# Fitting a small helical binder to CbpM

The surface that this binder covered on CbpM, a chaperone modulatory protein from Gammaproteobacteria, had three parts. An extended loop near the N terminus offered leucine side chains and exposed backbone. The helix after it presented another leucine, with a glutamate on either side. Nearby, a later helical stretch added a serine, a leucine and positively charged arginines.

The target sequence: MEQASMNTTLSLQLTLEECCQLVEAPSASLVEMVEYGIVDPGGSAPRDWRFDSVALGRLRRAVRLQRELELDWQAVAVALDLLDEVGRLRAENESLRRRLLRFMEY

The starting design, a 78-residue minibinder: SEESMTEEEKEAEREEREYKRLLIALLKKIKEYRKQGITLEEILEQEDARSLYDKIYYLLERAFPEGIEEMLDLLEGF

In silico complex, binder last:
């Protein structure tokens, strides 16, 4: 309600073409990246898609990974999801380890 | 009033277009400099890239301070 003064949120709104140019990949590849869930842009059809900065960063990570490992886009999507999962698990493990160490210091 | 955009809404649209223009320009500079093997820190010491970065930072600080961290993450990964 009071966030009405925030209705002018400054956000990056890139088209598919702009993303293709920035990450140096063909539109067919970006379409596949959306279809495999690597990014989830706003809009119902490719011509209406808008990508924010988070999406752009993820597209760049995907393109780099694809090139470095010579994976297809489906495999890139799985790899990125697994890397996200590893990061989350590492954070949880560290949190639990810190709690255990506190008990052992009694 | 409600049918026409307020001055605040018009300003926000101008700021959003400027942010997009500046950020695209900066990302292109970062891509070119990275081909030379220099770090983001070194890239942002170059006058052309620094000028763009400062304009973006000032704009975000005034209009969307939460977006600064998001912008920095994008630059580091790009």
């Amino acid at each position: 309600m009071e966030q009405a003064s925030m209705n002018t949120t400054l956000s990056l709104q890139l088209t598919l073409e702009e993303c293709c140019q920035l990450v140096e990949a063909p539109s067919a590849s970006l379409v596949e990246m959306v279809e495999y869930g690597i990014v989830d842009p706003g809009g119902s059809a490719p011509r209406d898609w808008r990508f924010d900065s988070v999406a752009l960063g993820r597209l760049r990570r995907a393109v780099r990974l694809q090139r470095e490992l010579e994976l297809d886009w489906q495999a890139v999507a799985v790899a990125l999801d697994l890397l996200d999962e590893v990061g989350r698990l590492r954070a949880e493990n560290e949190s639990l380890r810190r709690r255990l160490l506190r008990f052992m210091e009694y | 009033s409600e049918e026409s955009m307020t001055e605040e809404e018009k300003e926000a649209e101008r700021e959003e277009r400027e942010y997009k223009r500046l950020l695209i320009a900066l990302l292109k500079k970062i891509k070119e400099y990275r081909k030379q093997g220099i770090t983001l820190e070194e890239i942002l010491e170059q006058e052309d890239a620094r000028s763009l970065y400062d304009k973006i930072y000032y704009l975000l600080e005034r209009a969307f301070p939460e977006g600064i961290e998001e912008m920095l993450d994008l630059l580091e990964g790009f």

All structures and effects on binding described here came from a prediction model, and none was measured in a laboratory.

At the start, the binder's first helix ran along the target's loop and the helix after it, from L10 to E24. Its third helix and the following loop also met target L10, while its fourth helix and tail reached target S53, L56 and R60. Each design below was made from the best one so far, called the template, and compared with it.

## The first helix, from the acidic edge to the leucine loop

With K to R at position 31 engineered into the binder, the target was predicted to find it a tighter partner. The lysine, late in the first helix, had formed a salt bridge with target E24 and hydrogen bonds to the backbone of Q21 and L22. Arginine kept the salt bridge and the bond to Q21. Its broad, flat charged group often suits carboxylates and backbone carbonyls, but no added contact accounted for the gain. This design became the template.

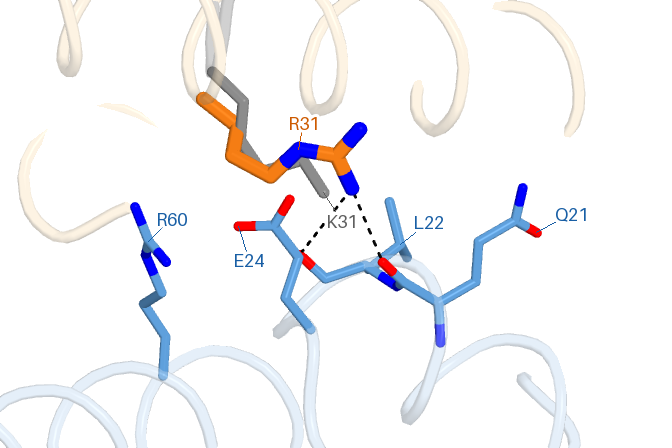
K to R at binder position 31, with the old side chain in gray, the new one in orange, and target Q21, L22, E24 and R60 in blue. Here and below, any dashes link polar atoms that lie close in one sampled model; the text counts only contacts that most of the models share.

Two changes were made together in the first helix: E to L at position 15 and E to Q at position 16. The predicted outcome was an improvement in binding. Binder E15 had made no lasting contact, and E16 had only grazed target L10. Now L15 lay against that leucine, a natural nonpolar pairing, and Q16 hydrogen-bonded to the backbone of target S11. This design alone could not divide the credit, and both changes were carried forward.

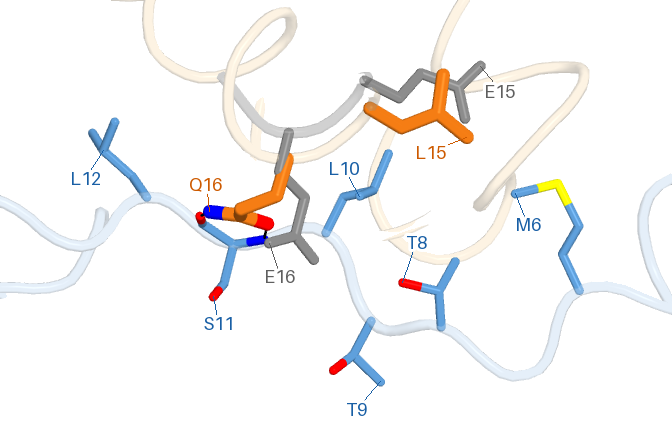
E to L at position 15 and E to Q at position 16, beside the target loop around L10 and S11.

In silico, K to L at position 35 left affinity about where it was. Binder K35 had formed its own salt bridge with target E24, whereas leucine found no stable contact. The bridge may have been worth little, as is common for charge pairs exposed to water, or new contacts between binder Q16 and the target loop may have offset its loss. The template kept K35.

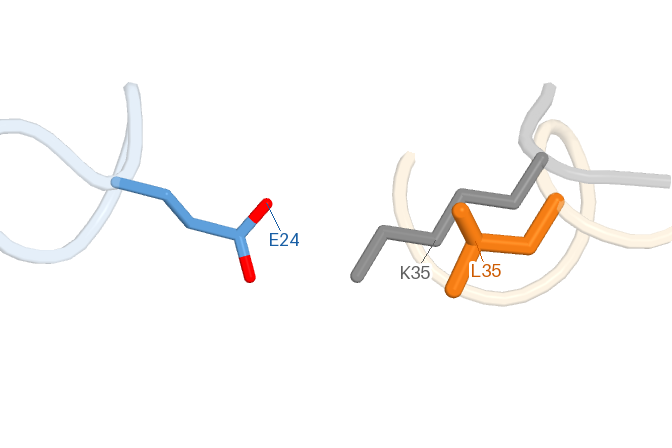
K to L at position 35, shown with target E24.

Given Q to E at position 16, the binder was expected to hold the target about as well as before. The hydrogen bond to the backbone of target S11 disappeared, and glutamate only brushed that residue. Because binder L15 was still present, this design separated the earlier pair and pointed to the leucine as the main source of its gain. Q16 stayed in the template.

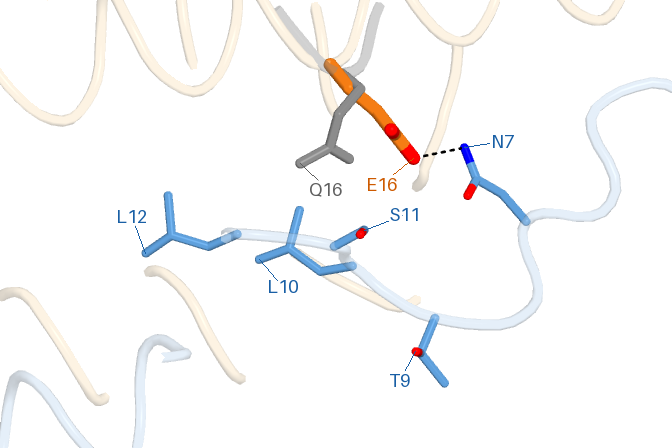
Q to E at position 16, with target T9, L10, S11 and L12.

Another design combined Y to G at position 19 with K to Q at position 28, and predicted binding declined. The binder's tyrosine had covered target L10 and S11, which glycine, having no side chain, could not do. At position 28, contact with target L22 dwindled to a light touch. Lost packing at either site could have been responsible, as could glycine's tendency to loosen a helix. Neither change was kept.

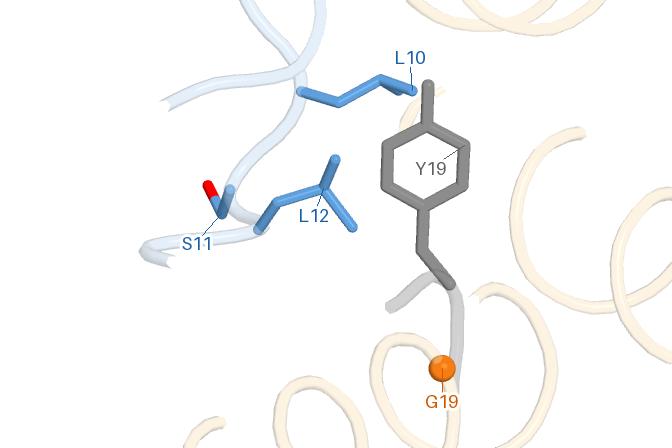
Y to G at position 19, with target L10, S11 and L12.

In the model, R to K at position 31 lowered affinity sharply. The contacts at that position did not explain it: in this comparison both side chains paired with target E24 and bonded to the backbone of Q21 and L22. Nearby, binder K28 lost its contact with target L22. The result agreed in direction with the first design, and R31 remained.

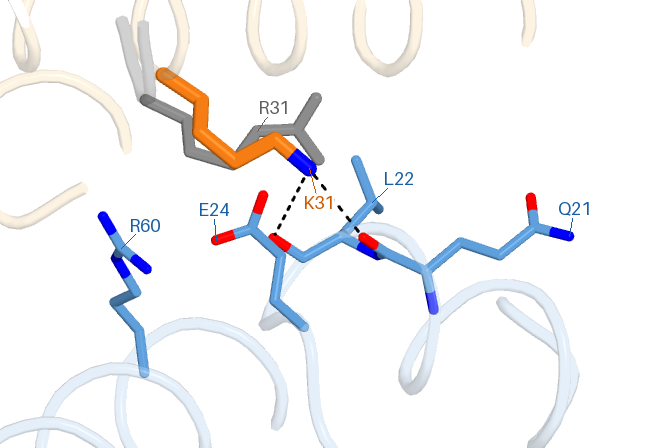
R to K at position 31, among target Q21, L22, E24 and R60.

With T to E at position 6 and R to A at position 31 built in, the target was predicted to find the binder an essentially unchanged partner. Position 6, in the binder's opening loop, had no regular contact with the target in either form. Alanine gave up the arginine's salt bridge and hydrogen bonds and only skimmed target R60. The contacts left it unclear why this pair was tolerated when lysine was not, which argued against treating the bridge as essential. The template was retained.

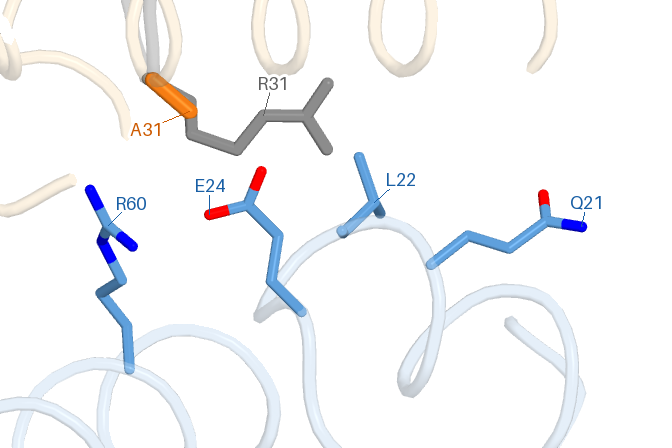
R to A at position 31, with target Q21, L22, E24 and R60.

## Along the target's N-terminal loop

A single change was made early in the first helix: E to W at position 11. Computed binding stayed about the same. The glutamate had not engaged the target, while tryptophan rested on target M6 and T8, and binder E8 also reached M6. Residues so close to a chain's end are often mobile, which may be why covering them earned little. The change was not adopted.

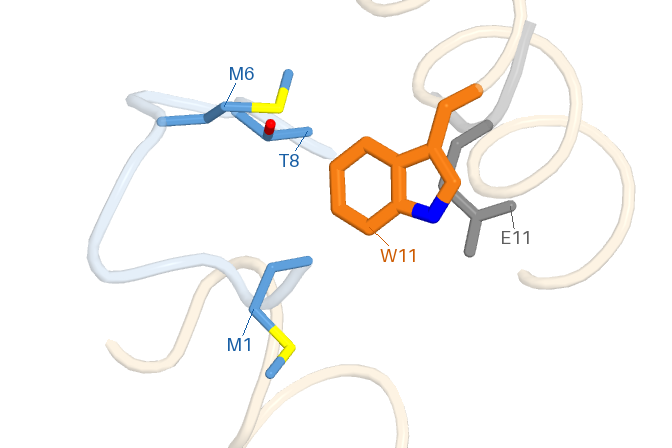
E to W at position 11, with target M1, M6 and T8.

In silico, Y to R at position 19 caused a large drop in affinity. Where tyrosine had lain across target L10 and S11, arginine touched L10 and hydrogen-bonded to the backbone of T9, and the binder shifted on the target. Binder Q16 lost its bond to target S11, and binder I24 and K28 came away from target L22. The rigid aromatic ring probably helped seat the helix in a way that a flexible, charged chain could not. Y19 was kept.

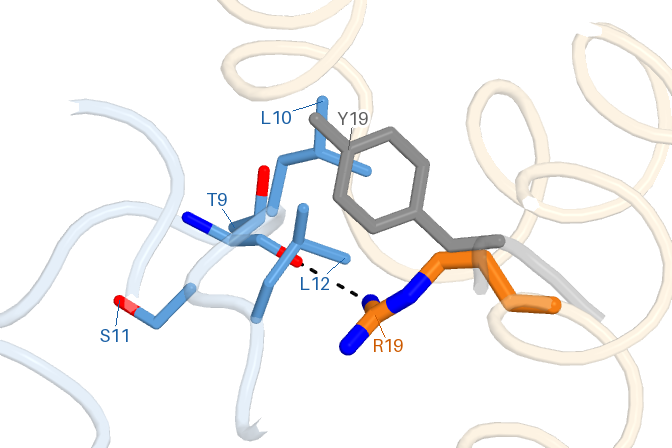
Y to R at position 19, beside target T9, L10, S11 and L12.

## The binder's tail

With F to E at position 78, the target was expected to find the binder a far looser partner. This C-terminal phenylalanine had nestled against target L22, L56 and R60, while its backbone hydrogen-bonded to R60 and R64. The variant could not be placed reliably on the target, so its contacts were unknown. Glutamate might seem a good match for the arginines, but the site probably needed a nonpolar group against its leucines. The template kept F78.

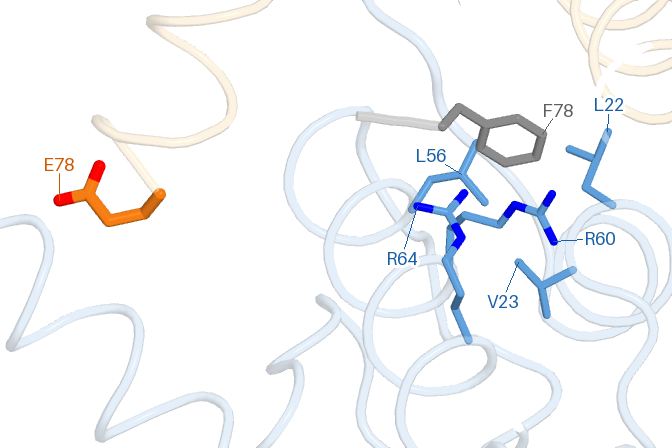
F to E at position 78, overlaid on the template's pose, with target L22, V23, L56, R60 and R64.

## Around the third helix

Two distant changes came together: R to T at position 31 and F to D at position 64. The modelled outcome was no real change in binding. Threonine still touched target E24, though without the salt bridge or backbone bonds. In the loop after the third helix, aspartate stayed against target T9 and L10, as phenylalanine had, and added a hydrogen bond to the L10 backbone. Both changes may have been harmless, or their effects may have cancelled. Neither entered the template.

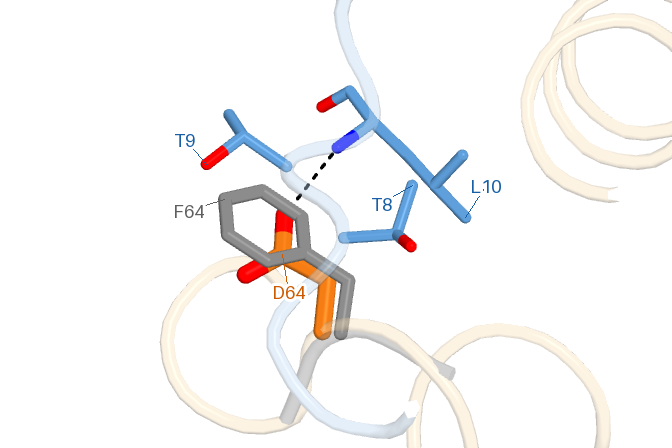
F to D at position 64, with target T8, T9 and L10.

By computation, E to N at position 61 did not appreciably alter affinity. Neither side chain at this third-helix position made sustained contact with the target, so removing the charge presumably had little to disturb. The template stayed as it was.

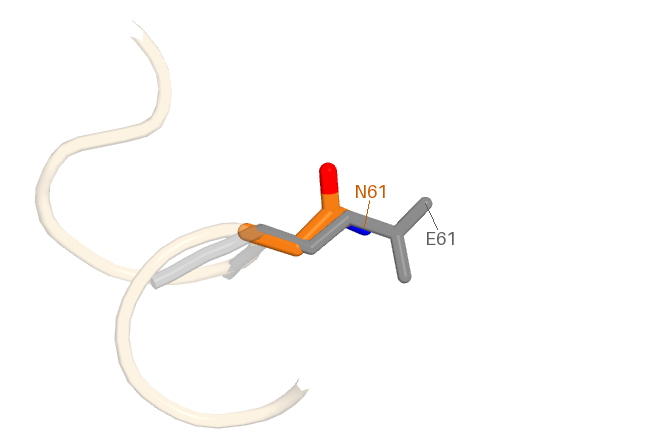
E to N at position 61, with no target residue near enough to be drawn.

## Facing target L10 and L12

Carrying L to Y at position 15 and Y to S at position 19, the binder was predicted to be a much weaker partner. Both original residues had rested on target L10, and neither replacement held a contact. The binder moved, losing the bond from its Q16 to target S11 and the packing of its I24 on target L22. The two effects could not be separated, but a tyrosine one helical turn away evidently did not stand in for Y19. The pair was set aside.

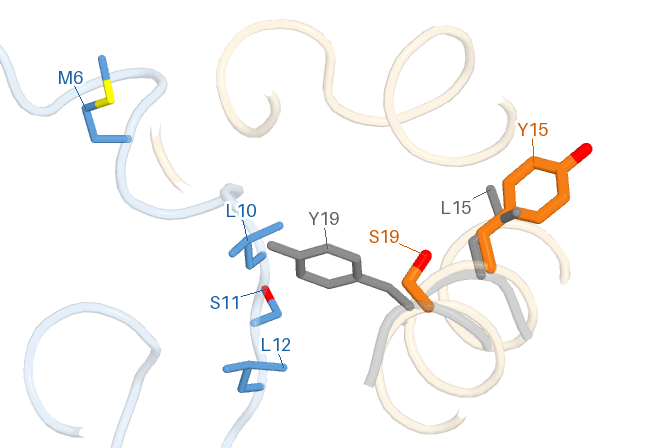
L to Y at position 15 and Y to S at position 19, with target M6, L10, S11 and L12.

One change was made midway along the first helix: L to M at position 23. Predicted binding improved. Both side chains sat against target L12, and the only added contact was between binder Q16 and target L10. Methionine is longer than leucine, unbranched and more flexible, so it may have fitted the same nonpolar patch more comfortably. This design became the template.

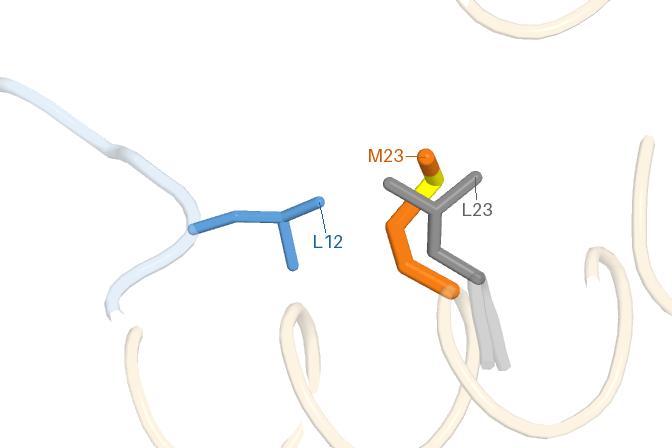
L to M at position 23, next to target L12.

In silico, F to N at position 64 left affinity roughly level. Asparagine kept the contact with target T9 and exchanged packing on L10 for a hydrogen bond to its backbone, while binder A63 picked up contact with that leucine. Together with the earlier aspartate, this suggested that a small polar residue could serve here by using the target's exposed backbone. With no gain predicted, F64 stayed.

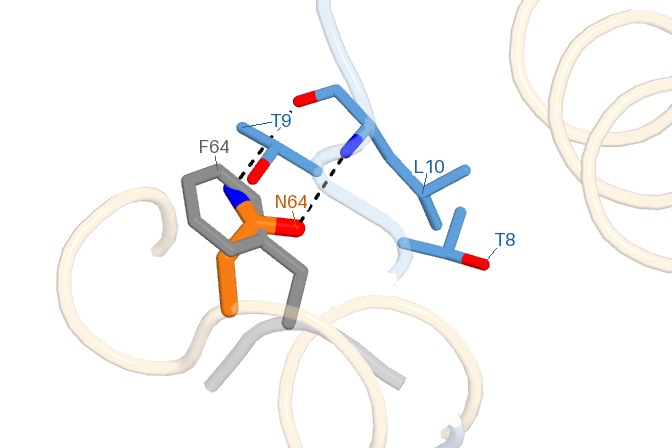
F to N at position 64, with target T8, T9 and L10.

## Across the face of the first helix

With Y to N at position 19 and R to E at position 31 introduced, the target was predicted to hold the binder far more loosely. Asparagine scarcely reached target L10 and lost the tyrosine's contact with S11. Glutamate formed a salt bridge with target R60, but also put a negative charge beside target E24, the arginine's former partner. That repulsion may have hurt, although the loss of Y19 could have been enough by itself. Neither change was carried forward.

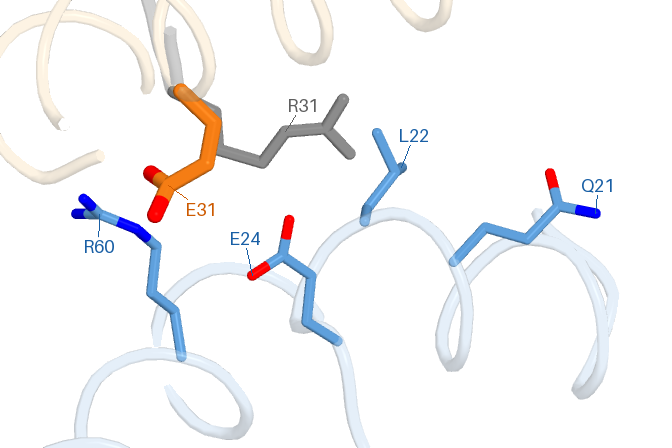
R to E at position 31, with target Q21, L22, E24 and R60.

The binder next received L to Y at position 27, and the computed outcome was a steep decline in binding. Leucine had simply leaned on target L22. Tyrosine touched target L22, L56 and R60 and hydrogen-bonded to the L22 backbone, but other binder residues lost ground: L74 left target L56, and F78 lost both its contact with target L22 and its backbone bond to R64. The larger ring appeared to crowd a site already filled by the binder's C-terminal end. L27 remained.

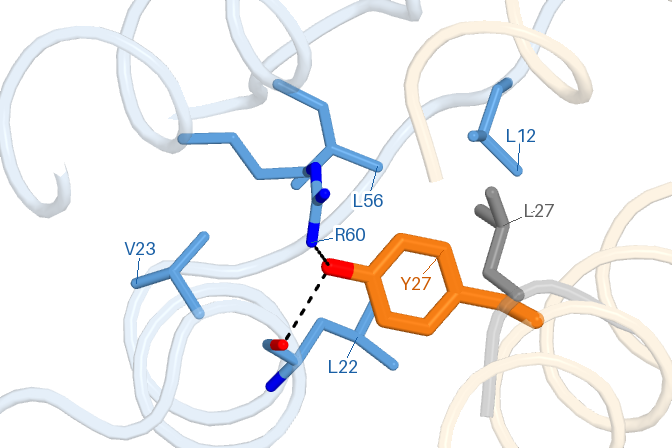
L to Y at position 27, among target L12, L22, V23, L56 and R60.

In the model, K to S at position 20 together with F to Y at position 64 lowered affinity. The lysine had lain along target L12, bonded to the backbone of Q13 and formed a salt bridge with E18, whereas the short serine made only glancing contacts. Tyrosine at 64 kept the contacts with target T9 and L10 and added T8. Since position 64 had tolerated other residues, losing K20 was the likelier cause, though it was not tested alone. The template was unchanged.

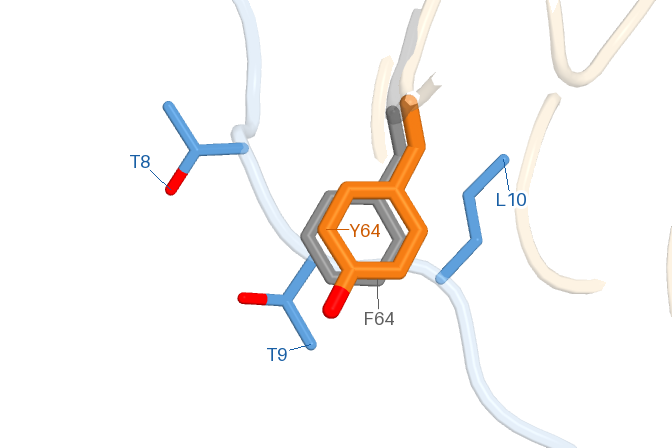
F to Y at position 64, with target T8, T9 and L10.

## The interface as a whole

The best design overall carried E to L at position 15, E to Q at position 16, L to M at position 23 and K to R at position 31. Its predicted binding was far better than that of the starting design, and its interface was modelled with confidence.

Its sequence: SEESMTEEEKEAERLQREYKRLMIALLKKIREYRKQGITLEEILEQEDARSLYDKIYYLLERAFPEGIEEMLDLLEGF

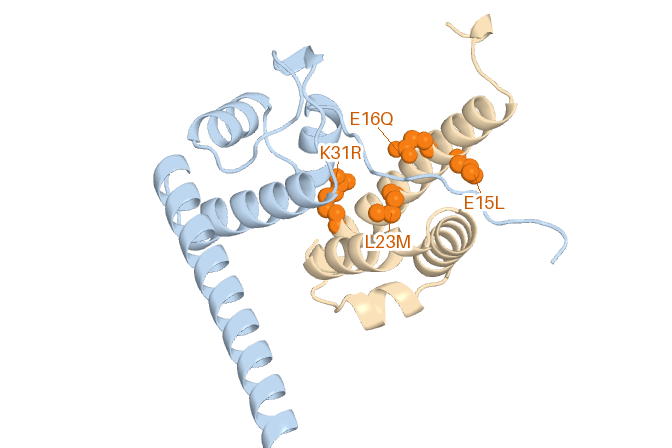
The whole final complex, with the target in pale blue, the binder in pale orange and the side chains that differ from the start as orange spheres.

The predictions favored a binder that covered the target's leucines with well-fitted nonpolar and aromatic side chains. The clearest cases were binder Y19, over target L10 and S11, and binder F78, against target L22, L56 and R60. Every design that replaced either fared worse. Between them, methionine was preferred to leucine at binder position 23, and leucine to tyrosine at 27. Leucine at 15 also appeared helpful, although its contact with target L10 did not persist in the final model.

For the target's acidic residues, the predictions favored arginine over lysine at binder position 31, beside target E24, even though alanine and threonine were tolerated there in paired changes. They probably also favored lysine at binder position 20, reaching target E18. Binder positions 11, 16, 35 and 61 accepted the replacements tried, and position 64 accommodated either phenylalanine or a small polar residue bonding to the target's backbone.

The changes to avoid, by these predictions, were small or charged residues at binder position 19, an acid at 78 and a bulky ring at 27, with an acid at 31 also suspect. Extra contacts were a poor guide by themselves, especially when they came at the cost of packing elsewhere in the interface.